User: The target is a phage protein from Rhodobacterales.

Target sequence: MSAPAFEIERFGSQAVVIKDGIEVWGPGPIAQAENKLDTLERQARRKRRQCMTCSDQFMSEGAHHRMCAKCRSGASAIFDGAV

Starting antibody Fv, numbered sequentially along its heavy (H:) and light (L:) chains: VH: QVQLVQSGAEVKKPGSSVKVSCKASGGTSKLRAASWVRQAPGQGLEWMGWIFSPSGLTNYAQKFQGRVIITADESSNTAYMELNSLKSEDTAVYYCAKLKNVYRKGDPYGGGIIFPIWGQGTMVTVSS VL: DIVLTQTPLSLPVSLGDQASISCRSSQSLLDSNGNNNLHWYLQKPGQSPKLLIYKVSNRASGVPDRFSGSGSGTDFTLKISRVEAEDLGVYFCSQSDPNDRITFGAGTKLELK

Predicted starting complex, target first:
């Protein structure tokens, strides 16, 4: 029910990012405030999932993101052969 | 609710300076941005300037440029306005107000500046 | 600076009258999103100003629906459909420009005949 409320307050070229009425970033340039806001909104949507390959838990950005970064690169399969 | 409480009335001589304080209190709200607006007896509202305290950025009305200094103390949640070289025509009630300018992504002019909360005003009388 | 011209400067009314106050700007107040950054404040006798309407037509919290704002570009109007005693005072329009500088109109005093 209570998704975080994010906003930016701007005066001139400077801004702060606000989460639920509390400053969480800034002051700084507005472009950086926008990037920070995007990151925070993406993080609020993330949830932990189990990697379909190695079974480790990782932070997934959506239902189609089922493989951790290490397994996506094939690095885990290569290192399994090194035993 | 946030309240803005200003320092008390002052009587000043021409050529002196005055410094008026404006403290935000109530809840967890930060002042963040404050503006000063004055009103001479029987006259309208005259914007003097604002401060965006997170960056220290100020903006002054041209009429007051060089005479007004607006500052903020984040630790006490207080803004200040100092007006120098006072003249009799500076006799007025000085208001502080909280600014709001809620930005939408990709809209550098969005929101517009509004004054949703005002202090009670501080009478400054300049007479010899 | 953008000049805001209010008319009339004094508006005598009887309670229950409809009232109309004009604000005219020296330049268009449209922003890049098509919003007009024109706002209205009411200063009741002996009180600080209070925000009444923002961005032409949006009523601030607690403002009765008998207040309405309209206009675009350079011409704006505040209307009160039925004046009540609590509505008496001075009405100011205000704007902020692209450099975040603010100006006010001279005010319109709404007073009893």
């Amino acid at each position: 029910m209570s998704a975080p409320a994010f906003e930016i307050e701007r005066f001139g070229s400077q801004a702060v990012v606000i989460k639920d009425g509390i400053e969480v970033w800034g002051p700084g340039p507005i472009a950086q405030a926008e990037n920070k806001l995007d990151t925070l909104e993406r993080q609020a949507r993330r949830k932990r999932r189990q990697c379909m390959t190695c079974s480790d838990q990782f932070m997934s950005e959506g239902a189609h993101h089922r493989m951790c970064a290490k397994c996506r690169s094939g690095a885990s399969a290569i290192f399994d052969g090194a035993v | 609710q946030v309240q803005l409480v200003q320092s008390g009335a002052e009587v000043k001589k021409p050529g002196s300076s005055v410094k008026v304080s404006c403290k935000a209190s109530g809840g967890t709200s930060k002042l963040r941005a404050a503006s000063w607006v004055r009103q001479a007896p029987g006259q309208g509202l005259e914007w003097m300037g604002w401060i965006f305290s997170p960056s220290g950025l100020t903006n002054y009305a041209q009429k007051f440029q060089g005479r007004v200094i607006i500052t903020a103390d984040e630790s006490s949640n207080t803004a200040y306005m100092e007006l120098n070289s006072l003249k009799s025509e500076d006799t007025a009630v000085y208001y502080c107000a909280k600014l709001k300018n809620v930005y939408r992504k990709g809209d550098p002019y969005g929101g517009g500046i509004i004054f949703p909360i005002w202090g009670q005003g501080t009478m400054v009388t300049v007479s010899s | 600076d953008i000049v805001l011209t209010q008319t009339p400067l004094s508006l005598p009314v009887s309670l229950g009258d409809q009232a109309s106050i004009s604000c005219r700007s020296s330049q268009s107040l449209l922003d890049s999103n098509g919003n007009n950054n024109l706002h209205w404040y009411l200063q009741k006798p002996g009180q600080s100003p209070k925000l009444l309407i923002y961005k032409v037509s949006n009523r601030a919290s607690g403002v009765p629906d008998r207040f309405s704002g309209s206009g675009s570009g350079t011409d704006f109007t505040l209307k009160i459909s039925r004046v009540e005693a609590e509505d008496l005072g001075v009405y100011f329009c205000s704007q902020s420009d692209p450099n975040d500088r603010i100006t006010f109109g001279a005010g319109t005093k709404l007073e009893l005949k």

Reply: Every structure and outcome here comes from computational prediction, not from an assay.

User: Would H:K100R hurt how this binder sticks to the target?

Reply: No, it's actually predicted to help. The starting design has no reliable placement on the target, but with H:Arg100 in CDR-H3 the antibody settles into one, forming salt bridges with target Glu7 and Glu9. Lysine is also positive, so the gain may come from arginine's broad guanidinium group, which can span neighboring carboxylates. The parent sequence now carries H:K100R.

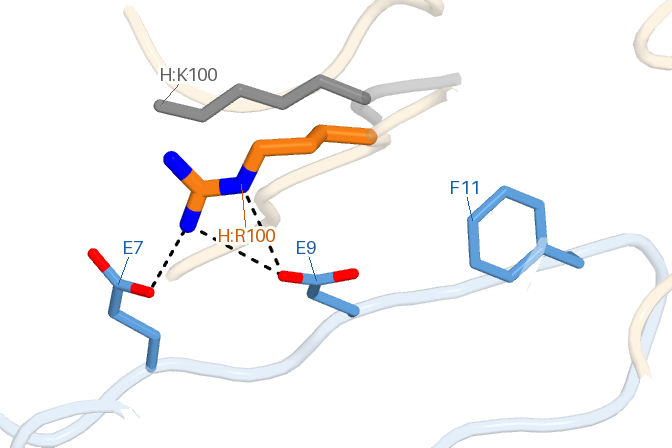
H:K100R, with the old side chain in gray, the new one in orange, and target Glu7, Glu9 and Phe11 in blue. The close-ups each come from a single predicted structure, whose polar contacts are dashed; the text counts only contacts that most of the models share.

User: Does H:N101L compromise recognition of the target?

Reply: Yes, predicted recognition is severely compromised. H:Asn101 in CDR-H3 pairs its backbone with that of target Arg10, also hydrogen-bonds to that backbone through its side chain, and rests against target Arg10 and Phe11. With leucine, no dependable complex emerges. Leucine is similar in size but has no side-chain amide, which suggests that the polar contact matters. The parent sequence keeps asparagine.

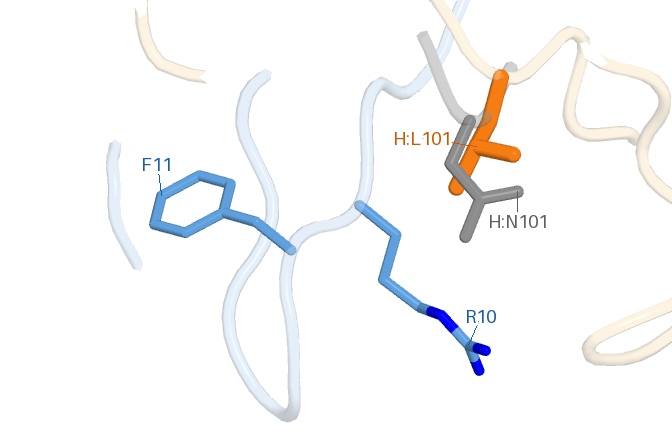
H:N101L beside target Arg10 and Phe11.

User: Does H:F52P make this antibody a weaker binder?

Reply: Yes, it's predicted to be much weaker. H:Phe52 in CDR-H2 lies against target Phe11, Gln14, Val16 and Pro27, a largely nonpolar patch that suits an aromatic ring. The proline design cannot be placed with confidence and is dropped. Proline removes the ring and constrains the backbone, and either could be responsible.

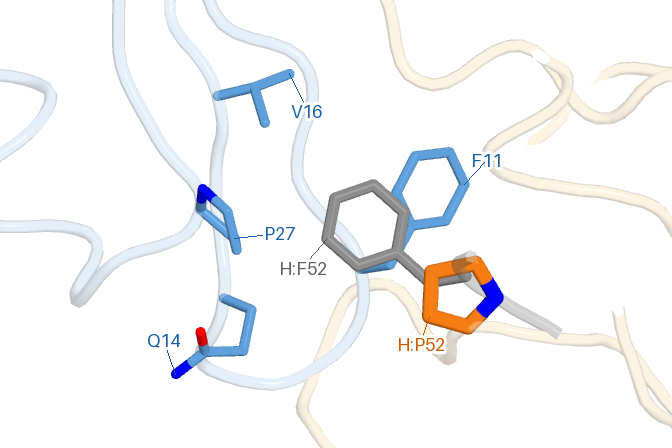
H:F52P laid onto the parent's pose, with target Phe11, Gln14, Val16 and Pro27.

User: Does H:T28I leave binding unchanged?

Reply: Yes, predicted binding is about the same. H:Thr28 in CDR-H1 has no consistent contact with the target, whereas isoleucine reaches target Ile22. The hydrophobic pairing is chemically reasonable but apparently adds little, so the parent sequence stays as it is.

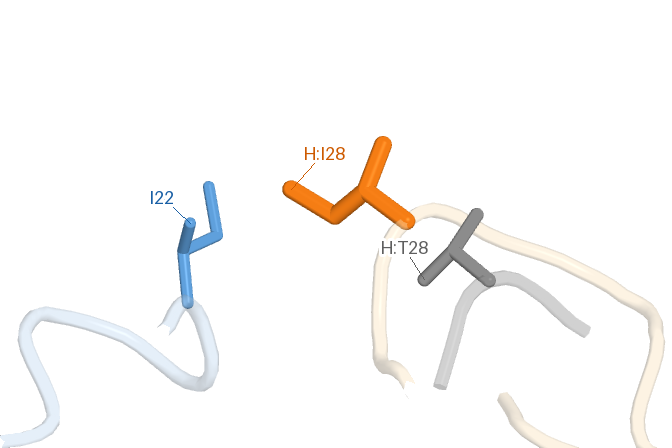
H:T28I with target Ile22.

User: What happens to binding if we go with H:A33Y?

Reply: Predicted binding gets weaker. The methyl group of H:Ala33 in CDR-H1 sits against target Phe11, and with tyrosine there the binding arrangement becomes uncertain. There is probably too little room for another ring beside the target's. Alanine stays.

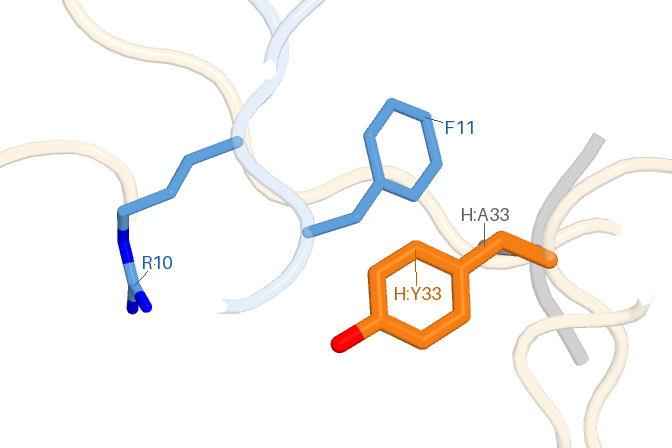
H:A33Y near target Arg10 and Phe11.

User: Following H:N101D and L:D100E, how does the design compare with the parent sequence?

Reply: It's expected to bind worse. In the parent, H:Asn101 holds the backbone of target Arg10, while L:Asp100 in CDR-L3 forms a salt bridge with that arginine and a hydrogen bond to the backbone of target Gly12. The new design has no well-defined docking. Aspartate lacks asparagine's side-chain hydrogen-bond donor, and glutamate keeps the light chain's charge but extends it farther. Either could cause the loss, and neither is kept.

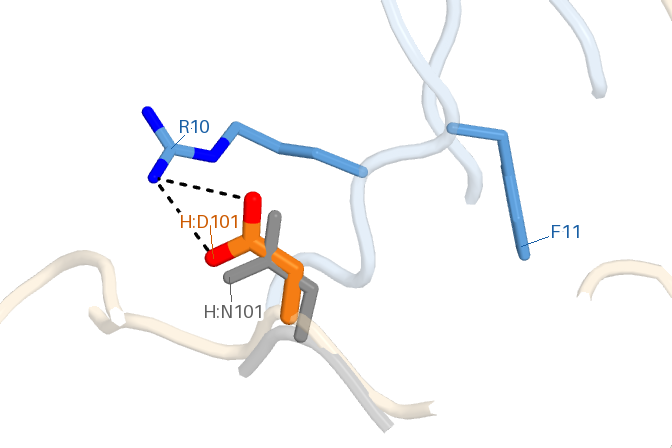
H:N101D with target Arg10 and Phe11.

User: Would H:L99I together with H:F115L hurt binding?

Reply: No, the prediction shows no real effect. Both positions are in CDR-H3. H:Leu99 presses against target Phe11, whereas isoleucine only grazes target Glu9 and Phe11. Neither H:Phe115 nor its leucine replacement makes a lasting target contact. Both positions remain hydrophobic, which may be why the pair is tolerated, but it is not carried forward.

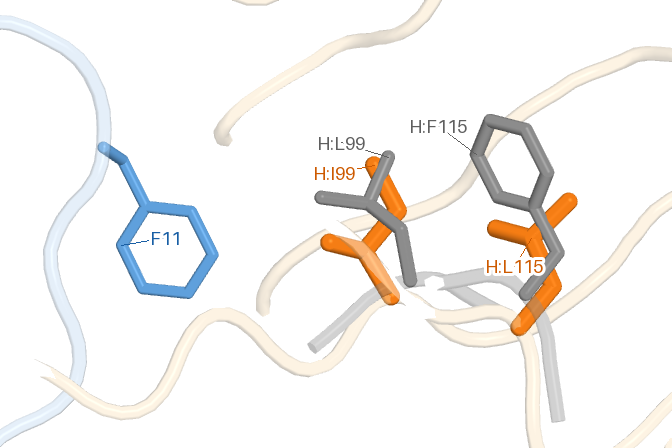
H:L99I and H:F115L with target Phe11.

User: Do H:S55A and H:R100F compromise recognition?

Reply: Yes, modelled recognition suffers. H:Ser55 in CDR-H2 has no stable target contact in the parent, but H:Arg100 bridges target Glu7 and Glu9. With both replaced, the antibody finds no convincing position. An uncharged ring facing those acids is the likelier cause, although the mutations are not tested separately. The parent sequence stands.

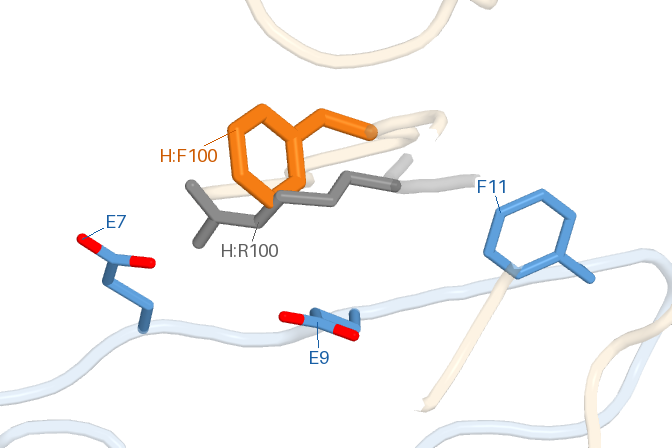
H:R100F with target Glu7, Glu9 and Phe11.

User: Do H:W50Y and L:D100H make it a weaker binder?

Reply: Yes, weaker by prediction. In the parent, H:Trp50 in CDR-H2 leans on target Phe11 and L:Asp100 engages target Arg10 and Gly12, but the new complex is too uncertain to assign contacts. Tyrosine offers less ring surface, and histidine gives up the negative charge opposite the arginine. Their shares of the loss cannot be separated, and both are dropped.

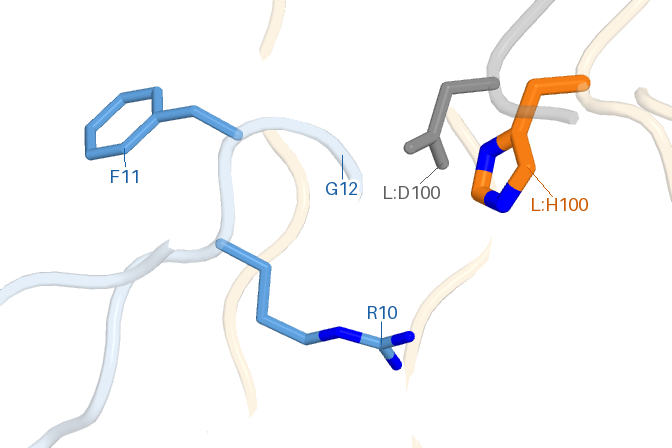
L:D100H with target Arg10, Phe11 and Gly12.

User: Do H:L57M and L:D100P leave binding unchanged?

Reply: No, computed binding goes down sharply, and no reliable docking remains. H:Leu57 in CDR-H2 only brushes target Phe11 and Gly12, so suspicion falls more on the proline, which removes the carboxylate that meets target Arg10 and Gly12 and may distort CDR-L3. That remains an inference, because each replacement of L:Asp100 so far comes with another mutation. Neither change is kept.

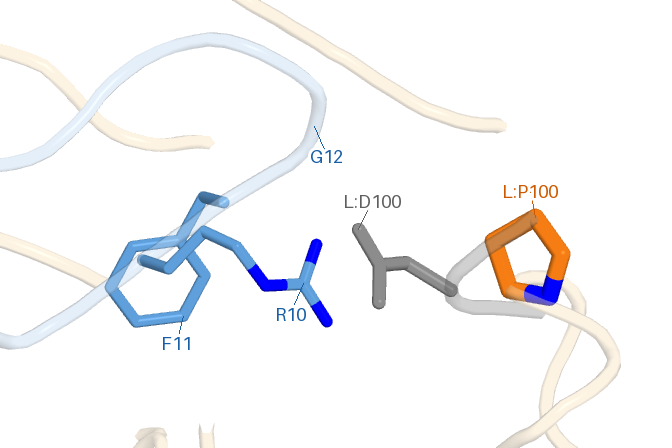
L:D100P laid onto the parent's pose, with target Arg10, Phe11 and Gly12.

User: What happens to binding with H:V102R and L:D31N?

Reply: It's predicted to improve. H:Val102 in CDR-H3 simply rests against target Glu7, while arginine forms a salt bridge with it, adding positive charge beside H:Arg100. In CDR-L1, neither L:Asp31 nor the new asparagine consistently touches the target. The salt bridge is the more visible explanation, but removing a negative charge from the light chain could also contribute. Both mutations join the parent sequence.

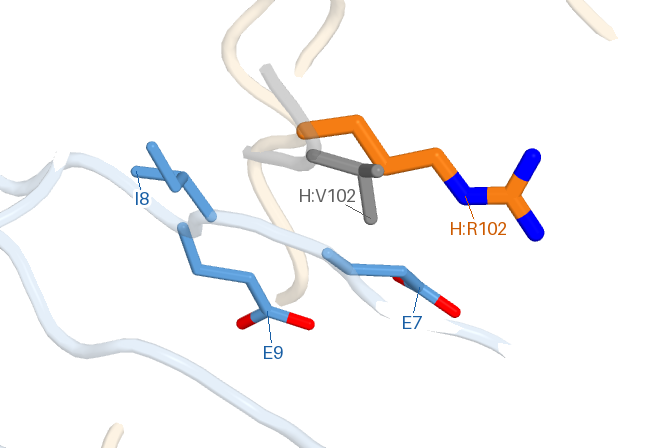
H:V102R with target Glu7, Ile8 and Glu9.

User: Following H:N101P, how does the design compare with this parent sequence?

Reply: It's predicted to bind far worse. H:Asn101 still hydrogen-bonds to the backbone of target Arg10 in the parent, whereas the proline design has no trustworthy placement. Proline lacks both a backbone NH and a side-chain amide. Leucine and aspartate lack that amide too, so its loss is a plausible common thread. Asparagine stays.

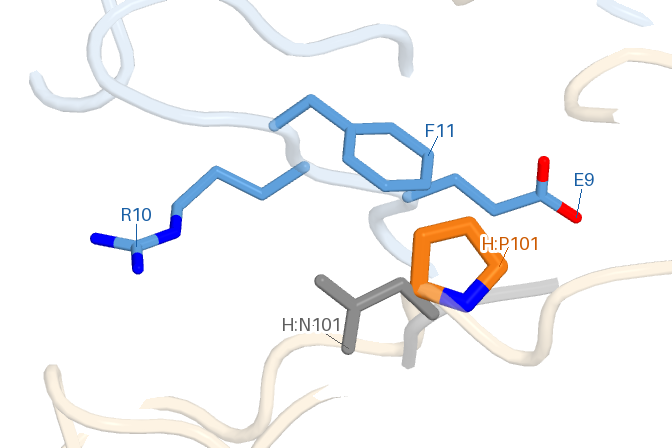
H:N101P with target Glu9, Arg10 and Phe11.

User: Would H:F115A hurt how the binder sticks?

Reply: No, it's expected to help a great deal. Neither H:Phe115 nor the alanine holds a contact with the target, so local contacts don't explain the gain. Elsewhere, H:Arg32 gains a hydrogen bond to the backbone of target Gly21, H:Pro54 meets target Val16, and H:Phe52 picks up target Ala15 while losing Pro27. A much smaller side chain in this part of CDR-H3 may let the loops settle differently, in a way the bulkier leucine of the earlier paired design may not. H:F115A enters the parent sequence.

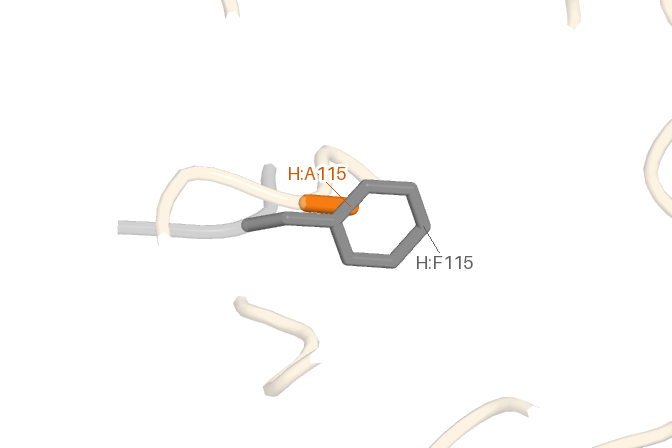
H:F115A, with no target residue close enough to be drawn.

User: Does H:L57I compromise recognition of the target?

Reply: No, predicted recognition is essentially unaffected. H:Leu57 skims target Phe11, Gly12 and Gln14, and isoleucine sits more firmly against Gln14. This looks like a peripheral position where a change in branching matters little. The parent sequence keeps leucine.

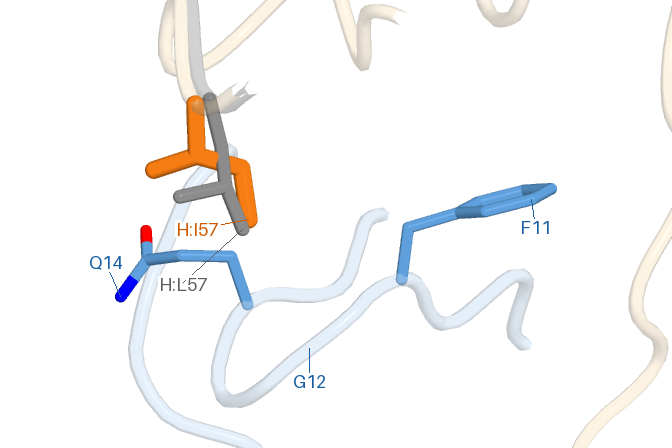
H:L57I with target Phe11, Gly12 and Gln14.

User: Does H:L99F make the antibody a weaker binder?

Reply: Yes, it's modelled as weaker. Phenylalanine contacts target Phe11 as H:Leu99 does, but the hydrogen bond from H:Arg32 to the backbone of target Gly21 disappears. The larger ring may nudge the neighboring loops, which would fit the tolerance of leucine-sized isoleucine in the earlier paired design. The mutation is dropped.

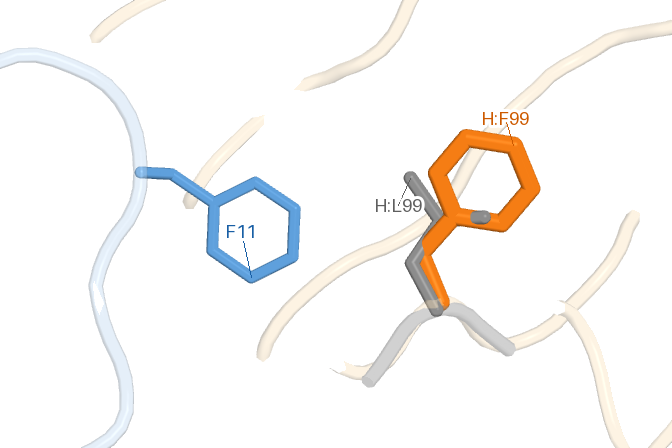
H:L99F with target Phe11.

User: Which design is best overall?

Reply: The one carrying H:K100R, H:V102R, H:F115A and L:D31N. It's predicted to bind far better than the start, with moderate confidence in the modelled interface.

Its sequence is: VH: QVQLVQSGAEVKKPGSSVKVSCKASGGTSKLRAASWVRQAPGQGLEWMGWIFSPSGLTNYAQKFQGRVIITADESSNTAYMELNSLKSEDTAVYYCAKLRNRYRKGDPYGGGIIAPIWGQGTMVTVSS VL: DIVLTQTPLSLPVSLGDQASISCRSSQSLLNSNGNNNLHWYLQKPGQSPKLLIYKVSNRASGVPDRFSGSGSGTDFTLKISRVEAEDLGVYFCSQSDPNDRITFGAGTKLELK

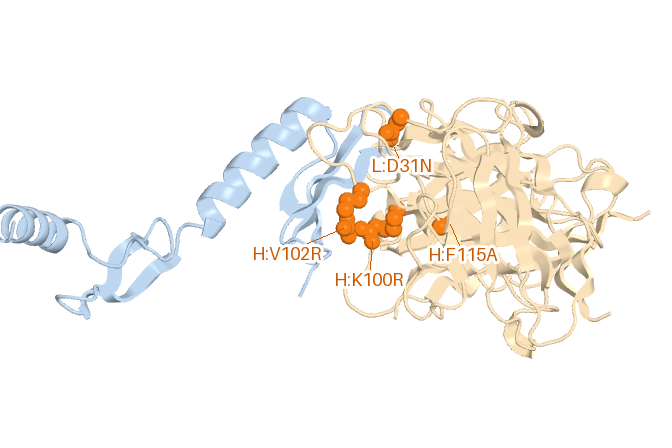
The whole final complex, with the target in pale blue, the binder in pale orange and the side chains that differ from the start as orange spheres.

User: What does this target want from a binder?

Reply: The predictions favor matching the charges along the target strand from Glu7 to Phe11. H:Arg100 and H:Arg102 meet its acidic side, and L:Asp100 meets target Arg10. CDR-H3 also pairs with the strand's backbone, through H:Asn101 at target Arg10 and H:Tyr103 at target Ile8. H:Tyr103 further reaches target Ile30 and Glu34, and H:Arg32 forms a salt bridge with target Glu23, though neither binder position is tested by mutation.

They also favor a snug hydrophobic cradle for target Phe11, with small H:Ala33, aromatic H:Trp50 and H:Phe52, and aliphatic H:Leu99 and H:Ile113. Away from direct contact, small H:Ala115 is preferred to phenylalanine.

They argue against extra bulk at H:Ala33 or H:Leu99, proline at H:Phe52, and replacing H:Asn101. On the evidence of paired mutations, they also discourage giving up H:Arg100 or L:Asp100.